Scientist: How can a small helical protein grip a sheet of strands where greasy and aromatic side chains lie among charged ones? The target is a porin family protein from Paracoccaceae.

Target sequence: MKHIKSAALAIALLMPATVMAQDWGGFYGGLQIGRGDFGLDGTATTTDNTYGVFGGYNQDFGSYVLGLELEAEGSNITTSGGTDLDSQYGAKARAGYKVGNGLIFATLGYAVIDTSNLGTGRGATYGIGYDHTITDRMFFGIEYQRHDIGNLSGAIPDAELDQVSVRAGFRF

Starting binder: GLKELAARLIAAALNNPDDKVAIYKLIIEIAKEMKRQNDEDAAKKGGPSEVSKLIRETLELAIEITEKELKEAEAAQQ

Predicted complex (target, then binder):
């Protein structure tokens, strides 16, 4: 928590007035929907819908951006053993390069998942994606993410979640 | 599947970011496949839930907007 506050302050101090001319800088937020493929170690995976919200901040450095993103999602996923993937939360660092009217980006961060009957799991999340400008304030994107939920929690067996999401967002 | 389409989109953006037509077509393909999977799951469950309806409507809107952008990009190449 202390390091997050320090990083946010440092990022804010690096925002020059001319950043307003760049398409990707500043606060942003939106909705995402997707297909997630969830499995516990040693069991078959199950695919169903995921849905949620995201919000974050990008610092635009001209040809590239660096940022932070938080996300909260639910899902319709129920494993063959009857376990629901109820919710997931993530905090991710984001780095992206501008390509045409879009942004190719990679993410790396921390995820927490809640299950209906196996408790809470924690682990790493990482992904790659592409956001495309629709208007000067709106964008659509697609992201592939992998969540490796492991022994960090100690609460559930190792688990994995792969998802491809469509995202729609608004820049402030 | 969806993973392969997402990989193709990212490769297209890296290799030829100015080819808006190719990029928009891939975005549309991904959204259509997600819609197909959502509709298929709803049929198996005896009909769409409220969440499934929202997802369907959101994907339909994304396709509509992106098809408009595709049409404009195709016209600009002429």
């Amino acid at each position: 928590m202390k390091h997050i506050k320090s990083a946010a302050l440092a990022i804010a101090l690096l925002m020059p007035a001319t950043v307003m001319a760049q398409d990707w800088g500043g606060f942003y937020g939106g909705l995402q929907i997707g297909r997630g493929d969830f499995g516990l170690d040693g069991t078959a995976t199950t695919t169903d819908n995921t849905y949620g919200v995201f919000g974050g901040y990008n610092q635009d450095f001209g040809s590239y951006v660096l940022g932070l993103e938080l996300e909260a999602e639910g899902s319709n996923i129920t494993t063959s053993g009857g376990t629901d993937l109820d919710s997931q939360y993530g905090a991710k660092a984001r780095a992206g390069y501008k390509v045409g009217n879009g942004l190719i980006f990679a993410t790396l961060g921390y995820a927490v998942i809640d299950t209906s009957n196996l408790g809470t799991g924690r682990g790493a999340t990482y992904g790659i994606g592409y956001d495309h400008t629709i208007t000067d304030r709106m964008f659509f994107g697609i992201e592939y993410q992998r969540h490796d939920i492991g022994n960090l929690s100690g609460a559930i067996p190792d688990a994995e979640l792969d998802q491809v999401s469509v995202r729609a967002g608004f820049r402030f | 599947g969806l993973k392969e389409l997402a990989a193709r989109l990212i490769a297209a953006a890296l290799n030829n970011p100015d080819d808006k037509v190719a990029i928009y077509k891939l975005i549309i393909e991904i959204a259509k496949e997600m819609k197909r999977q959502n509709d298929e799951d709803a049929a198996k469950k005896g009909g769409p839930s409220e969440v499934s309806k929202l997802i369907r409507e959101t994907l339909e809107l994304a396709i509509e907007i992106t098809e408009k952008e595709l049409k404009e990009a195709e016209a600009a190449q002429q």

Colleague: It needs to match both shape and polarity. All structures and binding effects here are computed, not measured.

Scientist: Binder L14 rests on target I104, and Y24 hydrogen-bonds to target H132. Is L14I with Y24L better, worse or equivalent?

Colleague: Predicted worse, with no reliable pose. Leucine cannot make that hydrogen bond, though either substitution could be responsible.

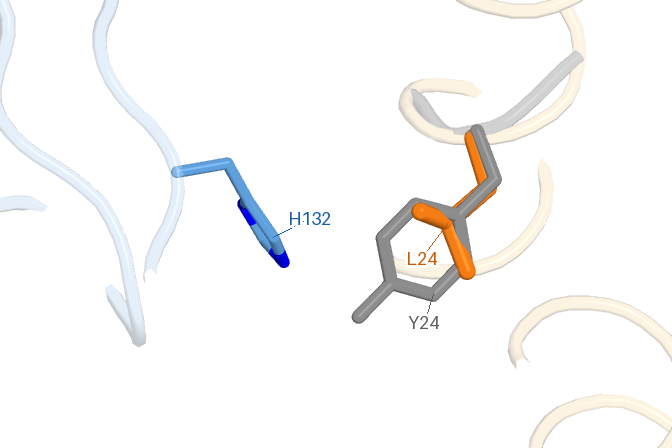
Y24L overlaid on the earlier pose near H132, with old side chains gray, new ones orange and target residues blue. These views use one predicted model apiece and draw its polar contacts as dashes; the text counts only contacts that most of the models share.

Scientist: K20 grazes target N101, while E69 has no lasting contact. Are K20H and E69K good or bad for binding?

Colleague: Good, the prediction says, so this mutant becomes the working design. H20 brushes target N101 and H132, and K69 brushes target I134. Such faint contacts explain little.

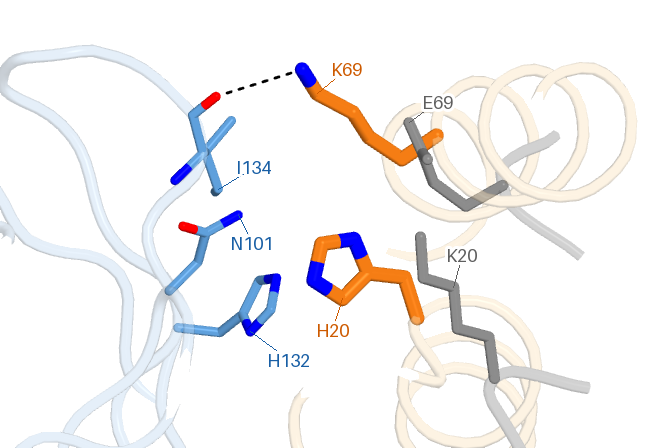
K20H and E69K near target N101, H132 and I134.

Scientist: A6 skims target I142 and V164; L9 sits against target Y130 and I142. What do A6V and L9Y do to the complex?

Colleague: They are predicted to weaken it greatly, leaving no dependable pose. Both add bulk, possibly crowding helix 1.

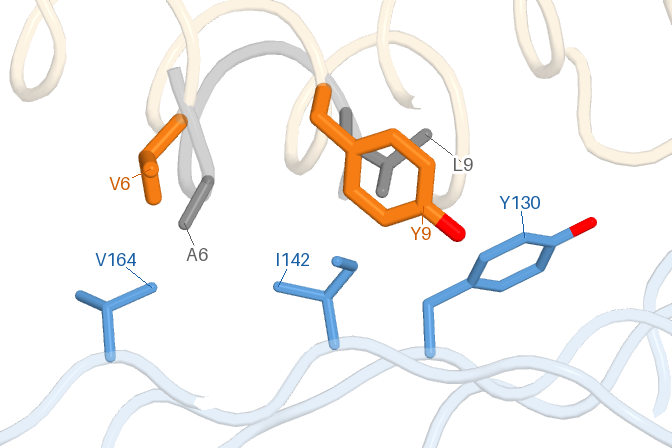
L9Y and A6V overlaid on the earlier pose near target Y130, I142 and V164.

Scientist: D41 forms a salt bridge with target R35 but lies near the like-charged target D48. I55 contacts target I33 and N49. Would D41N with I55L leave binding unaffected?

Colleague: No, predicted binding drops sharply, and the pose is uncertain. Losing the salt bridge may outweigh any relief from repulsion, or leucine may fit poorly.

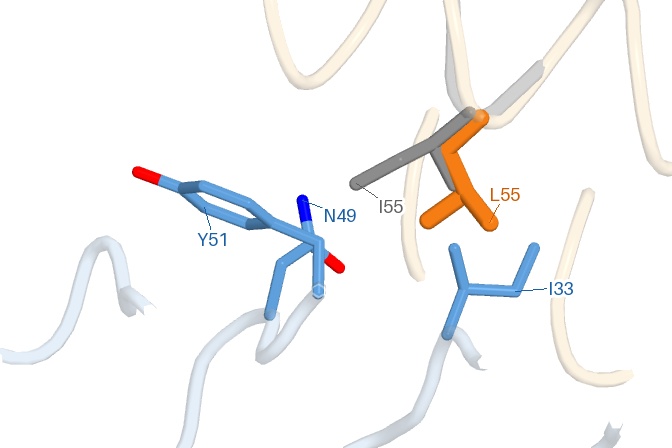
I55L overlaid on the earlier pose near target I33, N49 and Y51.

Scientist: L2 lies against target R35 and V164. Does L2Y strengthen the hold?

Colleague: No, computed binding gets weaker, without a trustworthy pose. The ring may be too large there.

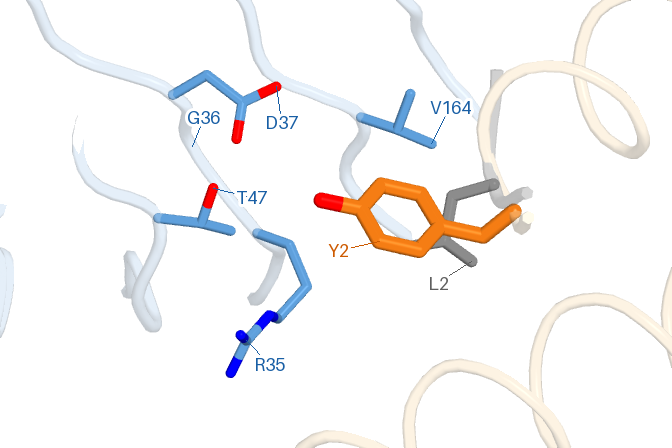
L2Y near target R35, D37 and V164.

Scientist: I10 covers target I128 and G129; A62 just reaches target F140. True or false: the I10V, A62L mutant binds less tightly than the working design.

Colleague: True, much less tightly in the prediction, with no clear pose. Valine may underfill its space, or leucine may sit awkwardly.

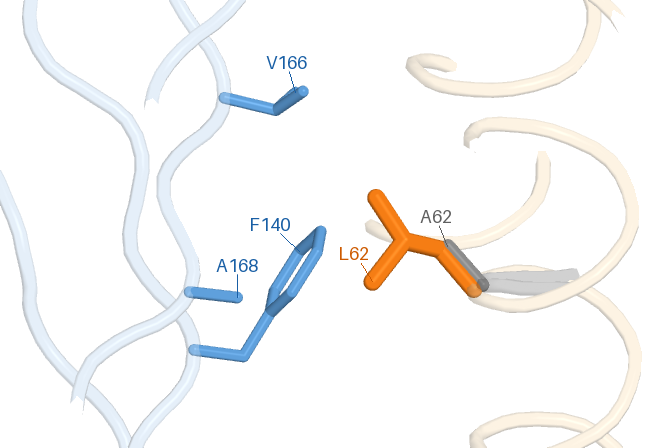
A62L overlaid on the earlier pose near target F140, V166 and A168.

Scientist: Take that same alanine beside target F140. Is A62Y alone better, worse or equivalent?

Colleague: Predicted far worse, again without a credible pose. Tyrosine apparently doesn't settle in among these neighbors.

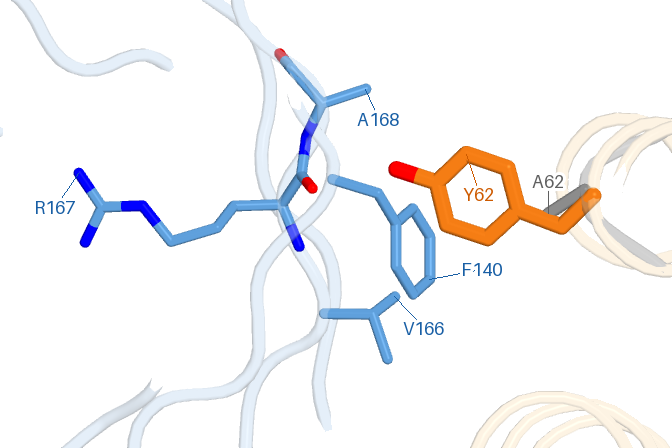
A62Y overlaid on the earlier pose near target F140, V166 and A168.

Scientist: I65, a turn further along helix 3, has no stable target contact. Is A62Y together with I65F good or bad?

Colleague: Very good for predicted binding, and both enter the working design. Y62 nestles against target F140, V166 and A168 and hydrogen-bonds to the backbone of target G141 and R167. F65 meets target I134 and F140, while binder H20 and I23 settle onto target H132. So I65F rescues the tyrosine, perhaps by helping seat the helix, though its effect alone is unknown.

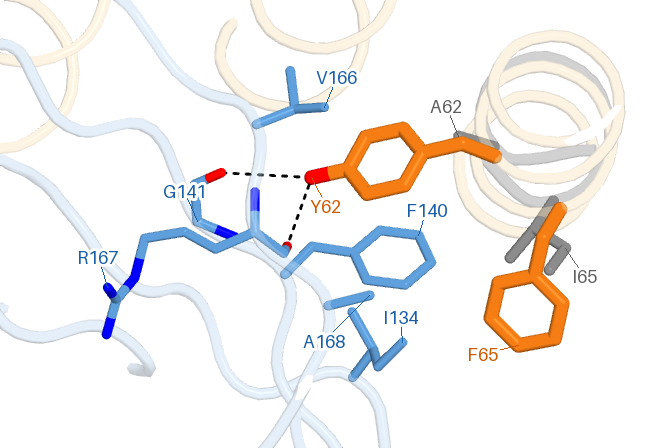
A62Y and I65F near target I134, F140, G141 and R167.

Scientist: What does L14K, replacing the leucine on target I104, do to the complex?

Colleague: It greatly weakens the modelled complex. Lysine hardly reaches target I104, and binder I10, I23 and K69 lose contacts too. A charge probably suits this greasy spot poorly.

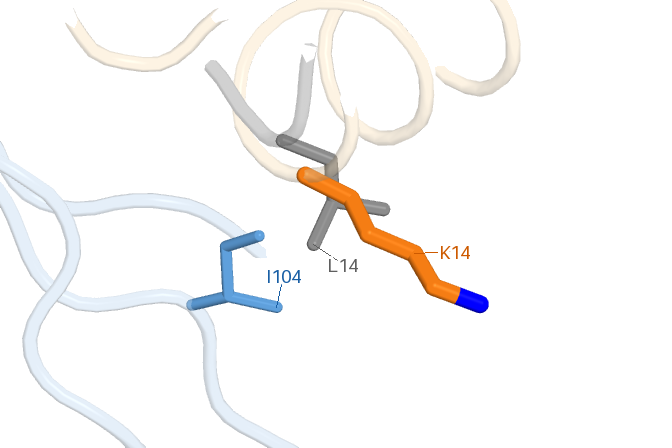
L14K beside target I104.

Scientist: Y24 both leans on and hydrogen-bonds to target H132. Would Y24H leave binding unaffected?

Colleague: No, expected binding falls steeply. Histidine still touches target H132 but loses the hydrogen bond, and binder H20 and I23 slip off that residue. Tyrosine's longer reach probably matters.

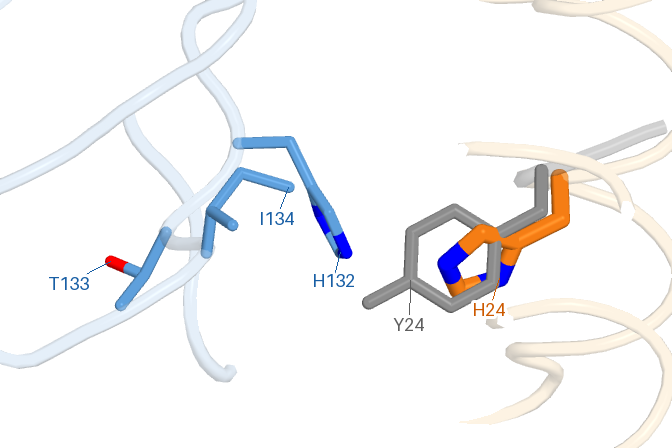
Y24H near target H132, T133 and I134.

Scientist: M34 spreads over target G34, R35 and V164 through V166. Does M34Q strengthen the hold?

Colleague: Yes, predicted binding strengthens, and Q34 joins the working design. It stays on target G34 and R35 and hydrogen-bonds to the backbone of target V164. That bond may more than repay the lost packing.

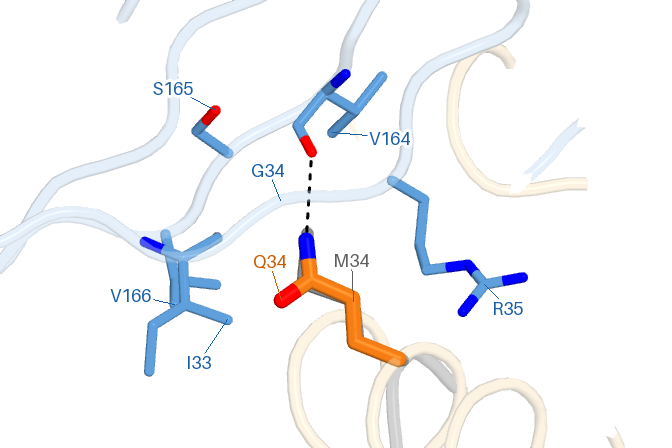
M34Q near target G34, R35 and V164.

Scientist: A13 touches target I104 and Y130, and binder V51 touches target Y51. True or false: A13R with V51I binds less tightly.

Colleague: True, as computed. I51 keeps its partner, and R13 adds hydrogen bonds to target Y130 and the backbone of target V99. But binder P17, H20 and I23 lose packing, so the long arginine may displace its neighbors.

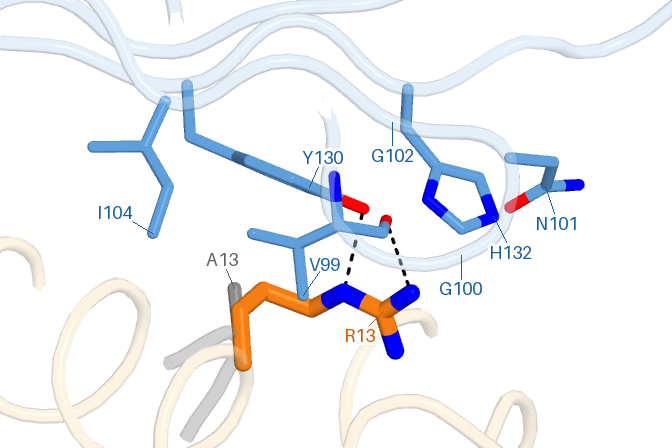
A13R near target V99, I104 and Y130.

Scientist: H20 now rests on target N101 and H132, and Y62 lies in the patch around target F140. Is H20L with Y62A better, worse or equivalent?

Colleague: Predicted far worse. L20 only grazes those partners, A62 has no persistent contact, and binder I23 loses its packing. Removing tyrosine's ring and hydrogen bonds is a plausible cause, but H20L may contribute.

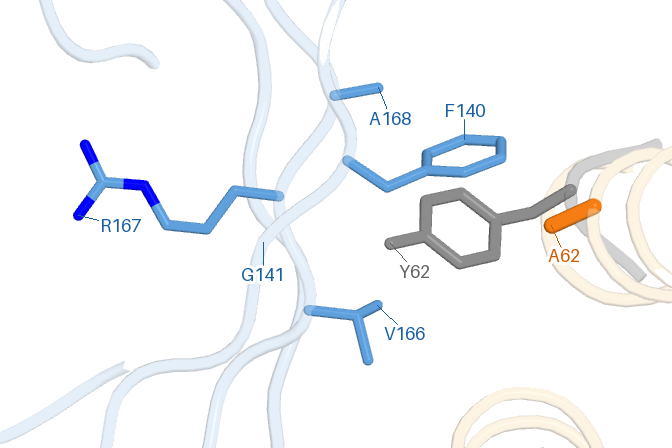
Y62A near target F140, G141 and R167.

Scientist: I10 sits over target I128 and G129, and A13 against target I104 and Y130. Are I10L and A13Q good or bad?

Colleague: Very bad for predicted binding, and no convincing pose emerges. Helix 1 may lie too close to the sheet for a reshaped or longer side chain.

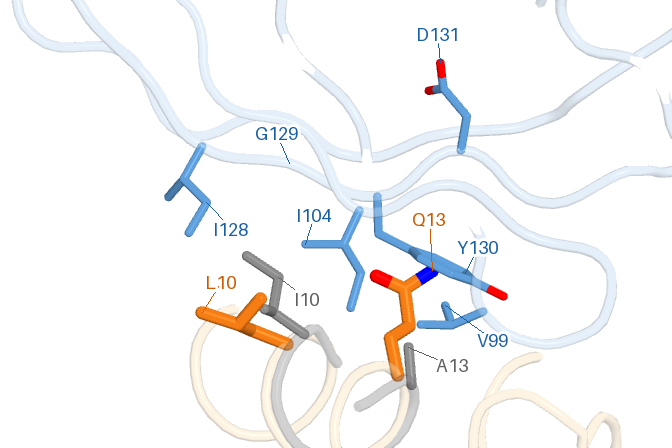
A13Q and I10L overlaid on the earlier pose near target I104, I128 and Y130.

Scientist: I55 contacts target N49, and F65 contacts target I134 and F140. What do I55V and F65L do to the complex?

Colleague: Nothing notable is predicted, so the working design stays. V55 keeps target N49; L65 keeps target F140 but loses I134. A ring at 65 seems dispensable in this pairing.

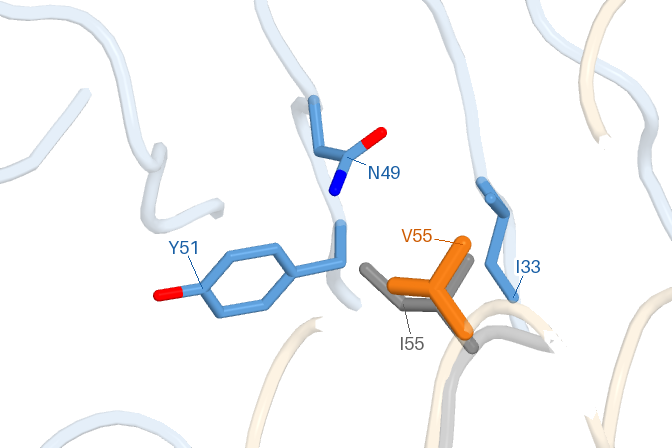
I55V near target I33, N49 and Y51.

Scientist: Q34 hydrogen-bonds to the target backbone at V164, as Y62 does at G141 and R167. Would Q34A with Y62F leave binding unaffected?

Colleague: No, predicted binding plunges, with no reliable pose. Both substitutions remove hydrogen-bonding groups, which may explain it, though their shares can't be separated.

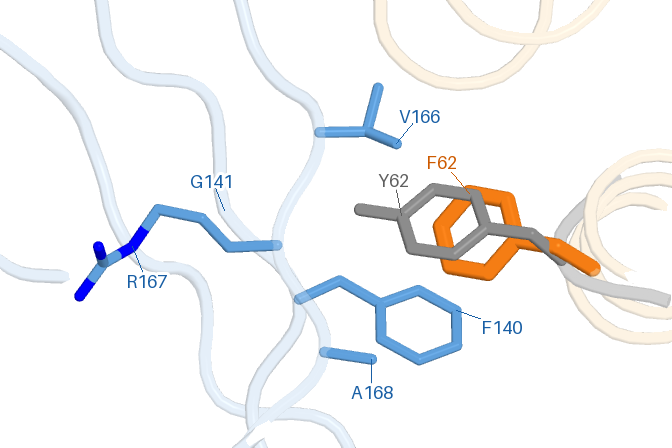
Y62F overlaid on the earlier pose near target F140, G141 and R167.

Scientist: L9 and I30 both press on target I142, and L9 also on target Y130. Does L9F with I30L strengthen the hold?

Colleague: No, modelled binding gets much weaker. Both keep their partners and L30 adds target V164, but binder K3, I10 and A13 lose packing. Despite a new salt bridge from K3 to target D37, helix 1 seems less well seated.

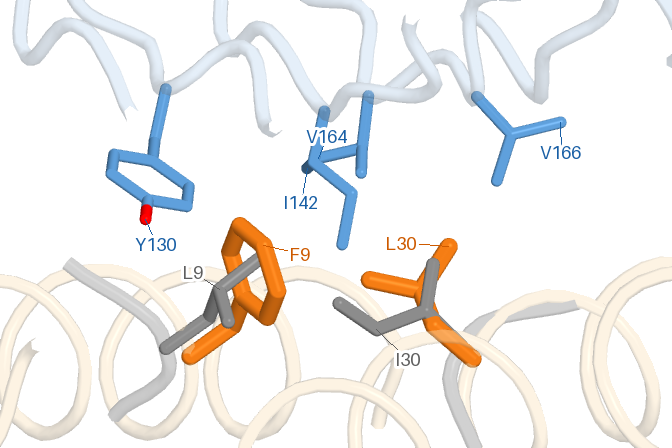
I30L and L9F near target Y130, I142 and V164.

Scientist: Which design comes out best overall?

Colleague: The one carrying K20H, M34Q, A62Y, I65F and E69K. Its predicted binding is far better than the starting binder's, with a confidently modelled interface.

Final binder: GLKELAARLIAAALNNPDDHVAIYKLIIEIAKEQKRQNDEDAAKKGGPSEVSKLIRETLELYIEFTEKKLKEAEAAQQ

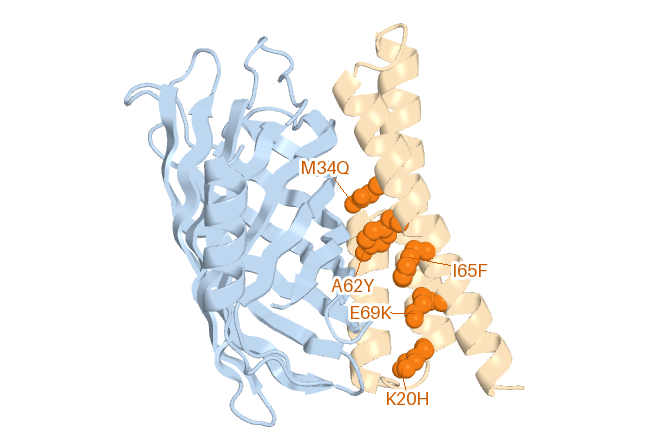
The final complex, with the target pale blue, the binder pale orange and the changed side chains as orange spheres.

Scientist: What does this target want from a binder?

Colleague: The predictions favor a snug, nonpolar helix 1, with binder L2, L9, I10, A13 and L14 against the sheet. In helix 2 they favor Y24 reaching target H132, supported by H20 and I23, and Q34 bonding to the target backbone, with D41 still paired to target R35. In helix 3 they favor Y62 at target F140, bonding to the nearby backbone, provided position 65 holds phenylalanine or perhaps leucine.

They disfavor extra bulk on helix 1's contact face, a charge at 14, shortening Y24, and tyrosine at 62 alongside I65. Many of these preferences come from paired substitutions, so they are less certain for any single position.